# Mutating a nanobody against a nucleoside diphosphate kinase regulator

The target was a nucleoside diphosphate kinase regulator from Alphaproteobacteria, and the modelled site was a mostly helical surface mixing hydrophobic and charged side chains.

Target sequence: MDGSRLPKIAITDIDFETLSRLGNAALDSMPEVAEELLGELDRAKIVLERLAKPKVVRMGSTLSYRTEDGTERRVTLVYPADADISVGKVSIMTPIGAALIGLSEGQSITWANRSGKRQMLTVTSVEPPPVDNVDEAAKRA

Starting binder, a 114-residue nanobody: QVQLVESGGGLVQAEGSLRLSCLVSGDYSSRALRGWYRQAPGKQREFVARIFGSGNTYYADSVRGRFTISKDNSKKTLYLQMGSLQPEDTAVYYCRLLYSGSYWGQGTQVTVSS

Predicted starting complex, target first:
Amino acid sequence: MDGSRLPKIAITDIDFETLSRLGNAALDSMPEVAEELLGELDRAKIVLERLAKPKVVRMGSTLSYRTEDGTERRVTLVYPADADISVGKVSIMTPIGAALIGLSEGQSITWANRSGKRQMLTVTSVEPPPVDNVDEAAKRA
Amino acid sequence: QVQLVESGGGLVQAEGSLRLSCLVSGDYSSRALRGWYRQAPGKQREFVARIFGSGNTYYADSVRGRFTISKDNSKKTLYLQMGSLQPEDTAVYYCRLLYSGSYWGQGTQVTVSS
């Protein structure tokens, strides 16, 4: 969904490496989500992991976002193997997950839901990931 | 419509080098994702390298440090500089462009002899 106004996003060097591997591996099996993720990586400013700002969504972040209808959700952005809807863990390899990576508090983006309808979301709060979770992701990459 | 034509393949001895080129014709965005893939006989096509519109690059582990992807937007050309070639690098190499769908070239054979 490139064509509307897109916010600037920031992605850590560690996340860029891991998500590039994931997105490129998924191009044939999940082409729509993989293309969306790689597109976000393309427009991202890459920052060193130790310089990541706490209010920017990155892998392992817990965040809240609000949709146009006023619904607010709290989710944790995770890799596919760790996804668990019952506790709010949303995979990066979903339309909503790919849309959220790299956004800062207060930023909005338009994304397509499962039905193909476009929706706007706004990130209302971001909590950085635990340090251990980041280290484990880097080792598995 | 978009067309891709690879060139630069051939026979090379182990530890040698080759430079592949991919000429892209047609209308596409400078933000189109561009990359190289390869397929060895009897194997599935695998990712090799990607260059983003920003200039950032990403490489498969098997080629990292040996291959360099680059582009020249004025010539509409994507390059793959391959160094320290080994027999396991033998494959047909394809360029791929992602722009409102996926476009592939016809491929260029690279054969690395021991």
């Amino acid at each position: 969904m490139d064509g509307s106004r897109l916010p600037k996003i920031a992605i850590t060097d560690i996340d860029f490496e891991t998500l590039s591997r994931l997105g490129n591996a998924a191009l044939d099996s999940m082409p729509e989500v993989a293309e969306e993720l790689l597109g976000e990586l393309d427009r991202a400013k890459i920052v060193l992991e130790r310089l990541a700002k706490p209010k920017v969504v990155r892998m392992g972040s817990t965040l809240s976002y609000r949709t146009e209808d006023g619904t607010e959700r709290r989710v944790t952005l995770v890799y596919p193997a760790d996804a668990d809807i019952s506790v709010g863990k949303v995979s990066i390899m979903t339309p909503i997950g790919a849309a959220l990576i790299g956004l800062s508090e207060g930023q909005s983006i338009t994304w397509a839901n499962r039905s193909g309808k476009r929706q706007m979301l706004t990130v209302t709060s971001v909590e950085p990931p635990p340090v251990d979770n980041v280290d484990e992701a880097a080792k598995r990459a | 419509q978009v067309q891709l034509v690879e060139s630069g393949g051939g026979l090379v001895q182990a530890e040698g080098s080759l430079r592949l080129s991919c000429l892209v014709s047609g209308d596409y965005s400078s933000r189109a994702l561009r990359g190289w893939y390869r397929q060895a006989p009897g194997k599935q096509r695998e990712f090799v390298a990607r260059i983003f519109g920003s200039g950032n690059t990403y490489y498969a582990d098997s080629v990292r440090g040996r291959f360099t992807i680059s582009k020249d937007n004025s010539k509409k050309t994507l390059y793959l500089q391959m160094g320290s070639l080994q027999p396991e690098d033998t494959a047909v190499y394809y360029c791929r462009l992602l722009y409102s769908g996926s476009y592939w070239g016809q491929g260029t054979q690279v054969t690395v002899s021991s």

The site comprised helical target residues between Phe16 and Asp42, together with Ala44 in a loop and Ile46 in a strand. Numbering ran sequentially along each chain and followed no antibody scheme. Every structure and binding outcome here came from computation, not experiment. Each mutant was made from the best binder so far, called the current lead, and compared with it.

## The CDR loops

The starting nanobody had no reliably modelled position on the target, so its contacts were unknown. The first mutation was phenylalanine 52 to asparagine, in CDR2. Predicted binding by this mutant trailed that of the current lead. Its placement was also uncertain, leaving no contacts to explain the loss.

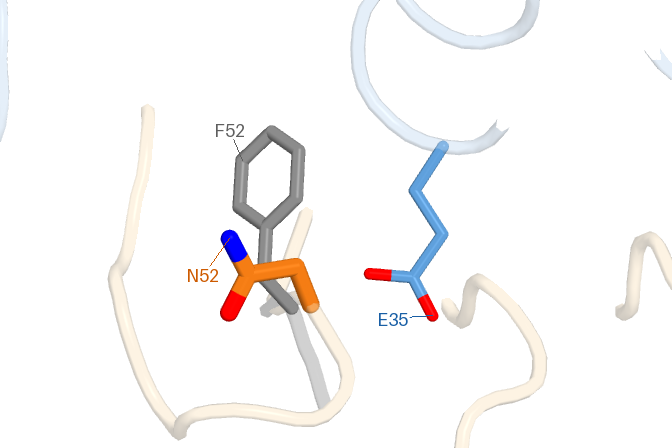
Phenylalanine 52 to asparagine near target Glu35, with the old binder laid onto the new pose, the old side chain gray, the new one orange and target residues blue. Throughout, dashed lines are the polar contacts of just the one model drawn; the text goes by what most predictions agree on, which may be fewer bonds.

In CDR1, arginine 31 to tyrosine replaced a positive side chain, with no known partner, by an aromatic one. Introducing it was predicted to lower binding to the target. The mutant found no dependable pose, so a role for the charge was only a guess.

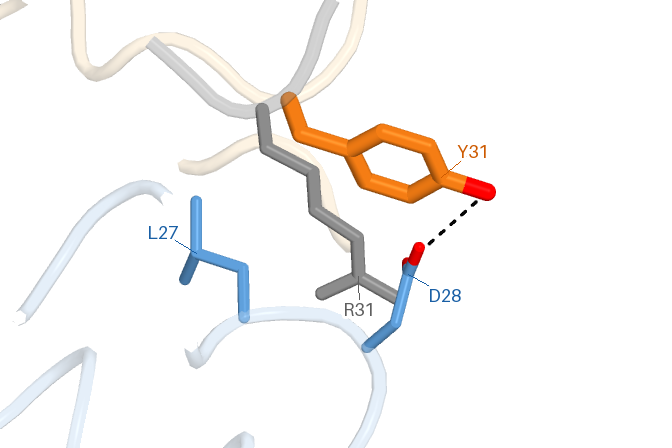
Arginine 31 to tyrosine with target Leu27 and Asp28, the old binder laid onto the new pose.

Arginine 96 to lysine kept the charge at a CDR3 position whose contacts were likewise unassigned. The computed outcome, with the current lead as the point of comparison, was a wash. The pose stayed unresolved, and the lead kept Arg96.

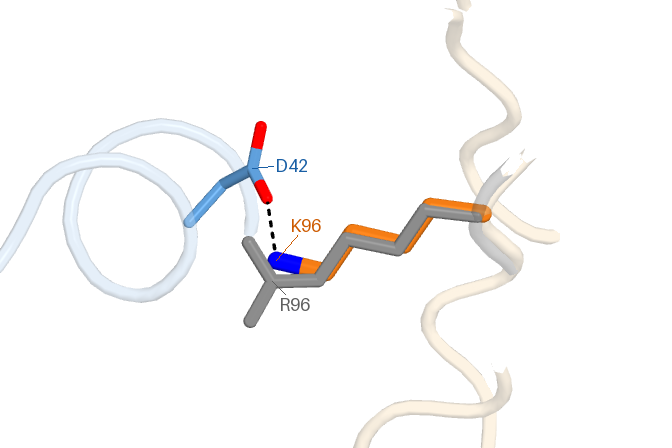
Arginine 96 to lysine with target Asp42, the old binder laid onto the new pose.

Tyrosine 58 to tryptophan enlarged a CDR2 ring that had no established partner. Computationally, this mutant bound unfavorably compared with the current lead. It could not be placed with confidence either, and the cause remained unclear.

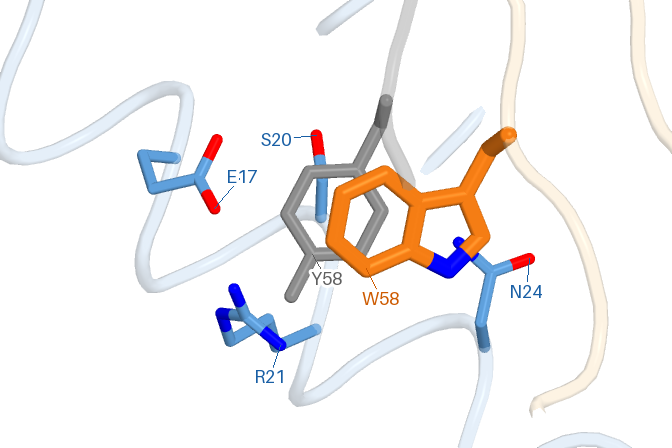
Tyrosine 58 to tryptophan with target Glu17, Ser20, Arg21 and Asn24.

Tyrosine 58 to leucine exchanged the same ring for a smaller, branched side chain. Predicted binding far surpassed that of the current lead, and the mutation was carried forward. The nanobody now had a defined pose, with Leu58 resting against target Ser20 and Arg21. A compact hydrophobic group probably fitted this helical surface better than either bulky ring.

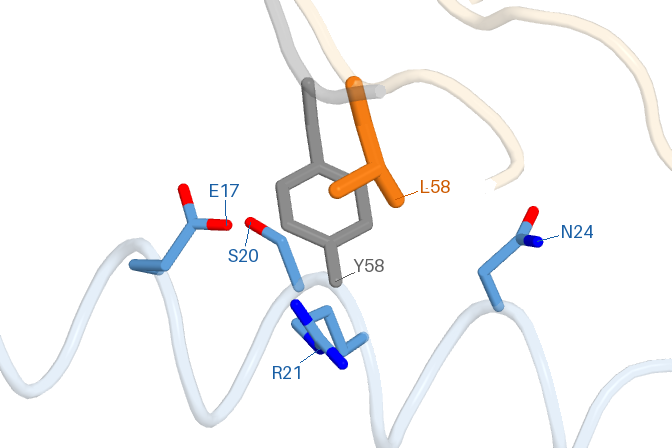
Tyrosine 58 to leucine with target Glu17, Ser20, Arg21 and Asn24.

Glycine 101 to methionine added a side chain where CDR3 only grazed target Glu35. Introducing it sharply lowered predicted binding, and the pose became uncertain again. The loop may have lacked room for methionine, or needed a backbone shape that glycine adopts more easily.

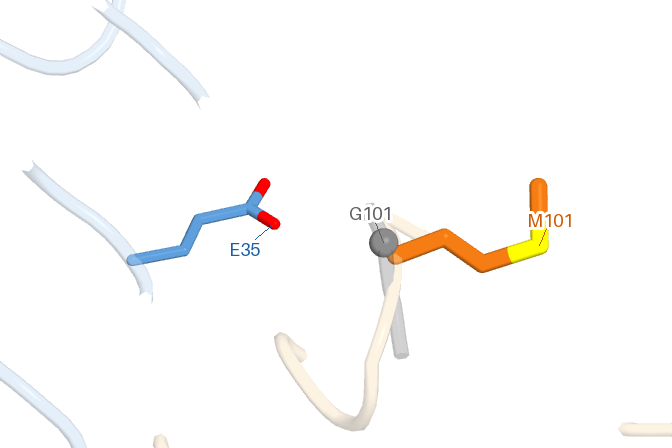
Glycine 101 to methionine with target Glu35, the mutant laid onto the earlier design's pose.

## CDR2 around target Phe16 and Asp42

Asparagine 56 to arginine lengthened a residue that lay against target Phe16. The predicted outcome relative to the current lead was a gain, and this mutant became the lead. Arg56 kept that contact, reached target Ile46 and hydrogen-bonded to the backbone of target Asp42 and Ala44. Its length probably supplied extra packing while bringing its hydrogen-bond donors within reach of backbone carbonyls.

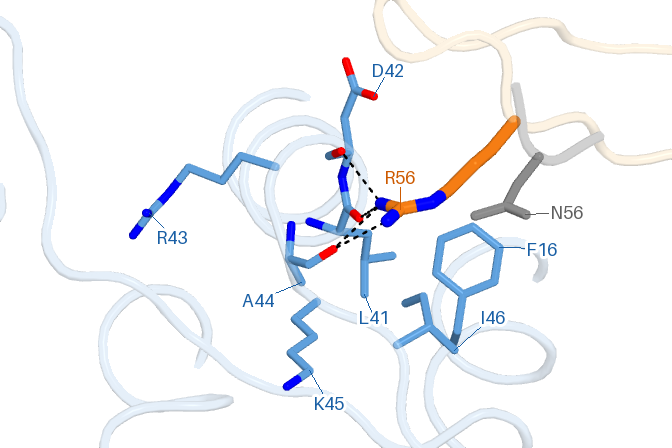
Asparagine 56 to arginine with target Phe16 and the stretch from Leu41 to Ile46.

Serine 54 to proline altered a residue that hydrogen-bonded to target Asp42 through both backbone and side chain. Computationally, the mutant bound far less favorably than the current lead, and it had no trustworthy pose. Proline has neither a backbone NH nor a hydroxyl, so it presumably left the aspartate without these donors.

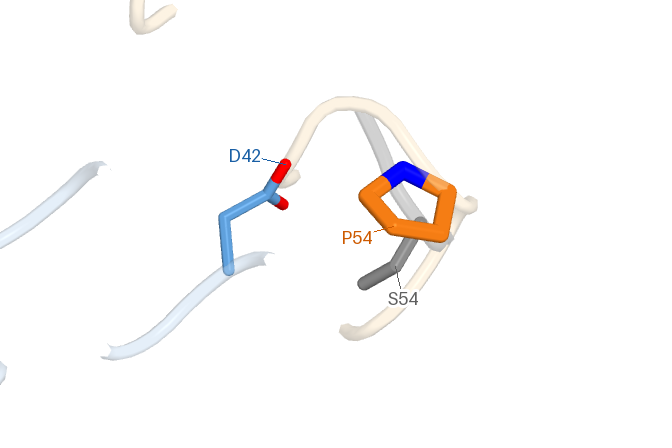
Serine 54 to proline with target Asp42.

Phenylalanine 52 to alanine removed a ring nestled among target Phe16, Leu38 and Asp42. Predicted binding fell far behind that of the current lead. The model no longer settled on a placement, suggesting that the ring anchored a hydrophobic patch that a methyl group could not cover. The earlier loss with asparagine fitted this reading.

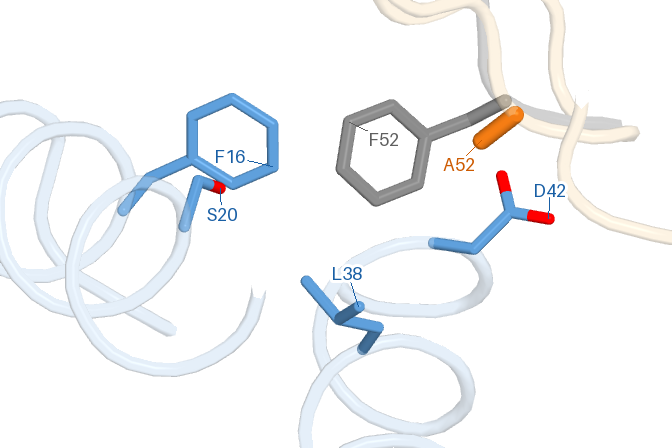
Phenylalanine 52 to alanine with target Phe16, Ser20, Leu38 and Asp42, the mutant laid onto the earlier design's pose.

Arginine 56 to serine shortened the side chain that touched target Phe16 and Ile46 and bonded to the nearby target backbone. Introducing it greatly reduced modelled binding and left the pose in doubt. Serine, like the original asparagine, was probably too short to span these contacts.

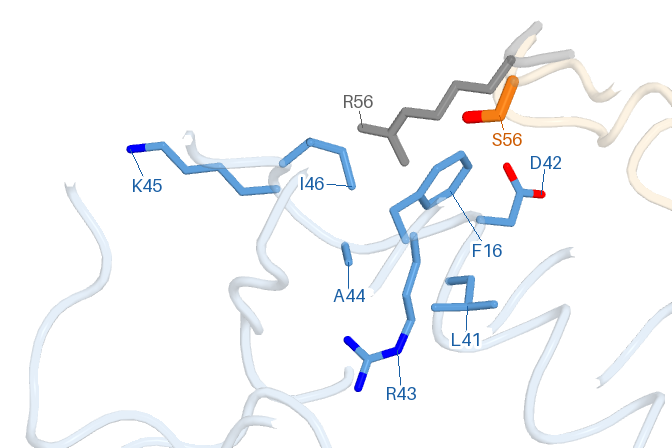
Arginine 56 to serine with target Phe16 and Leu41 through Ile46, the mutant laid onto the earlier design's pose.

## The target surface from Ser20 to Asp28

Arginine 96 to isoleucine changed a CDR3 residue that leaned on target Leu27 and formed a salt bridge with target Asp28. Against the current lead, the computed outcome was a large loss. No reliable pose remained. The missing positive charge was a likely cause, consistent with the neutral result for lysine, although that comparison involved poorly placed binders.

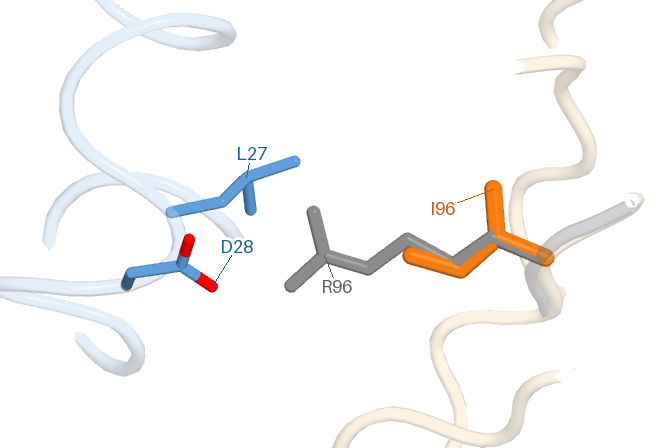
Arginine 96 to isoleucine with target Leu27 and Asp28, the mutant laid onto the earlier design's pose.

Leucine 58 to arginine put a charge where the lead now touched target Ser20, Arg21 and Asn24. In the computation, the mutant bound less favorably than the current lead. The nanobody adopted a different pose, with Arg58 against target Met1. Repulsion from target Arg21, or the greater length of arginine, may have disfavored the earlier arrangement.

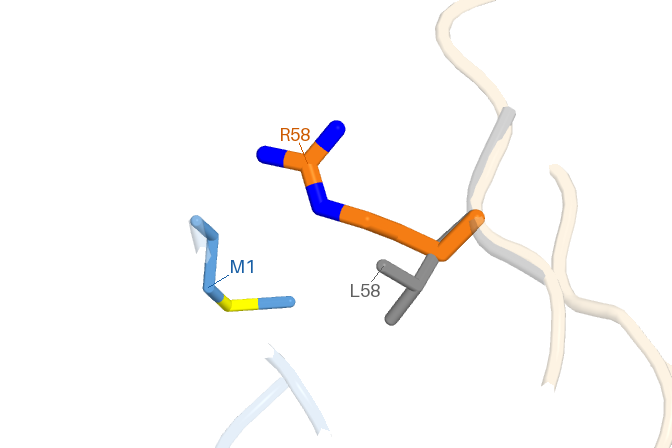
Leucine 58 to arginine with target Met1, the old binder laid onto the new pose.

Phenylalanine 52 to tyrosine added a hydroxyl to the ring contacting target Phe16, Leu38 and Asp42. Predicted binding trailed that of the current lead by a wide margin, and the mutant could not be placed reliably. The hydroxyl may have clashed or been buried without a partner. Together with alanine and asparagine, this suggested a patch selective for both size and nonpolar character.

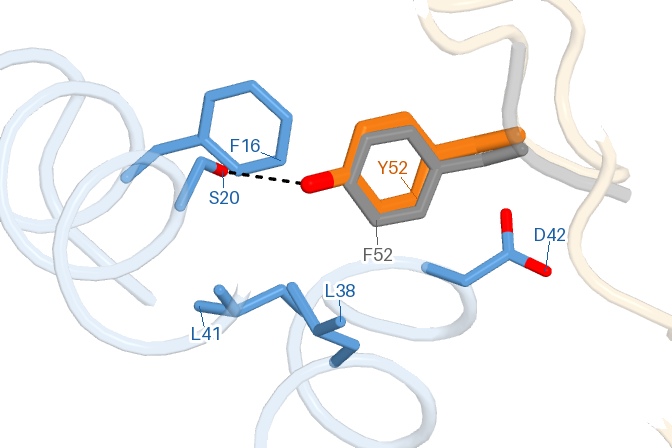
Phenylalanine 52 to tyrosine with target Phe16, Ser20, Leu38, Leu41 and Asp42.

Arginine 50 to glutamate reversed the charge of a CDR2 residue that hydrogen-bonded to target Asn24. Introducing it was predicted to lower binding steeply. Glu50 still bonded to that asparagine, and binder Tyr37 now did too. Binder Phe52 lost contact with target Leu38, while binder Leu98 shifted from target Leu27 to Leu38. A carboxylate may have been costly to bury against this largely acidic site, and the rearranged packing may have contributed.

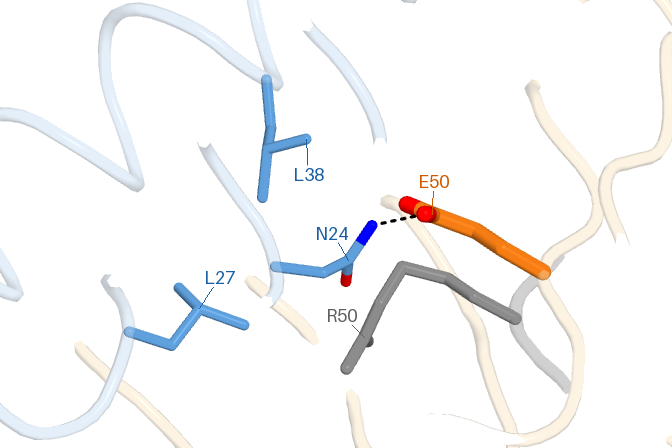
Arginine 50 to glutamate with target Asn24, Leu27 and Leu38.

Arginine 50 to leucine replaced the same hydrogen-bonding residue with a nonpolar one. The predicted outcome against the current lead was a large gain, and the mutation was kept. Leu50 only brushed target Asn24, but new contacts appeared elsewhere. Binder Arg31 formed a salt bridge with target Asp42, binder Tyr37 hydrogen-bonded to target Asn24, and binder Phe52 reached target Ser20.

The Tyr37 bond had also appeared with glutamate, so it could not explain the gain alone. More plausibly, a compact, uncharged residue let its neighbors settle onto the target without burying a charge.

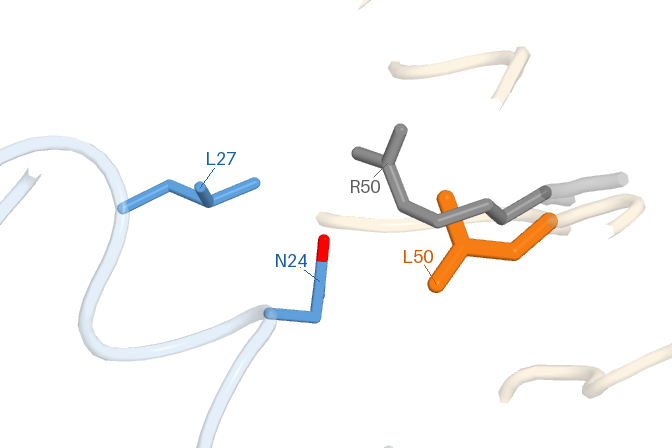
Arginine 50 to leucine with target Asn24 and Leu27.

## The whole interface

The best design combined tyrosine 58 to leucine, asparagine 56 to arginine and arginine 50 to leucine, all in CDR2. Its predicted binding was far better than that of the starting nanobody, and its interface was modelled with confidence.

Final sequence: QVQLVESGGGLVQAEGSLRLSCLVSGDYSSRALRGWYRQAPGKQREFVALIFGSGRTLYADSVRGRFTISKDNSKKTLYLQMGSLQPEDTAVYYCRLLYSGSYWGQGTQVTVSS

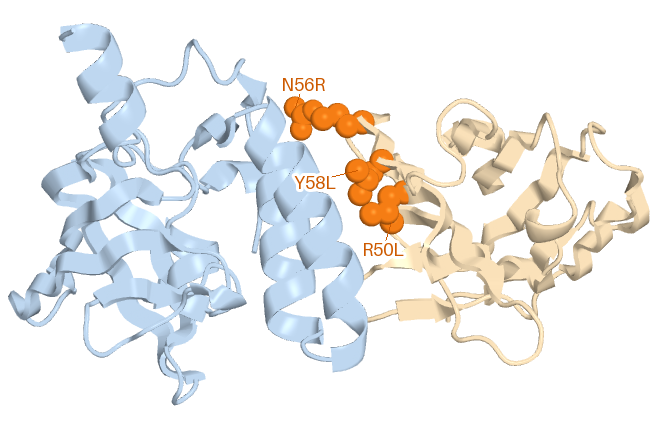
The final complex, with the target pale blue, the binder pale orange and side chains that differ from the start as orange spheres.

The predictions favored an interface centered on CDR2. This meant phenylalanine at binder position 52 against target Phe16 and Leu38, hydrogen-bond donors from binder Gly53 and Ser54 for target Asp42, and a long arginine at 56 reaching target Ile46 and the backbone of Leu41, Asp42 and Ala44. At binder positions 50 and 58, beside target Ser20, Arg21 and Asn24, they favored compact, nonpolar leucines.

Around that center, they favored positive charge at binder positions 31 and 96, facing target Asp42 and Asp28 respectively, and glycine at 101, whose backbone bonded to target Glu35 in the final model. The framework also made contacts, though no mutation tested them: Tyr37 and Phe47 met target Asn24, while binder Asp61 and Arg64 formed salt bridges with target Arg21 and Glu17 respectively.

On the binder, the predictions argued against charge at 50, large rings or arginine at 58, smaller or more polar residues at 52, proline at 54, short side chains at 56, loss of charge at 31 or 96, and added bulk at 101.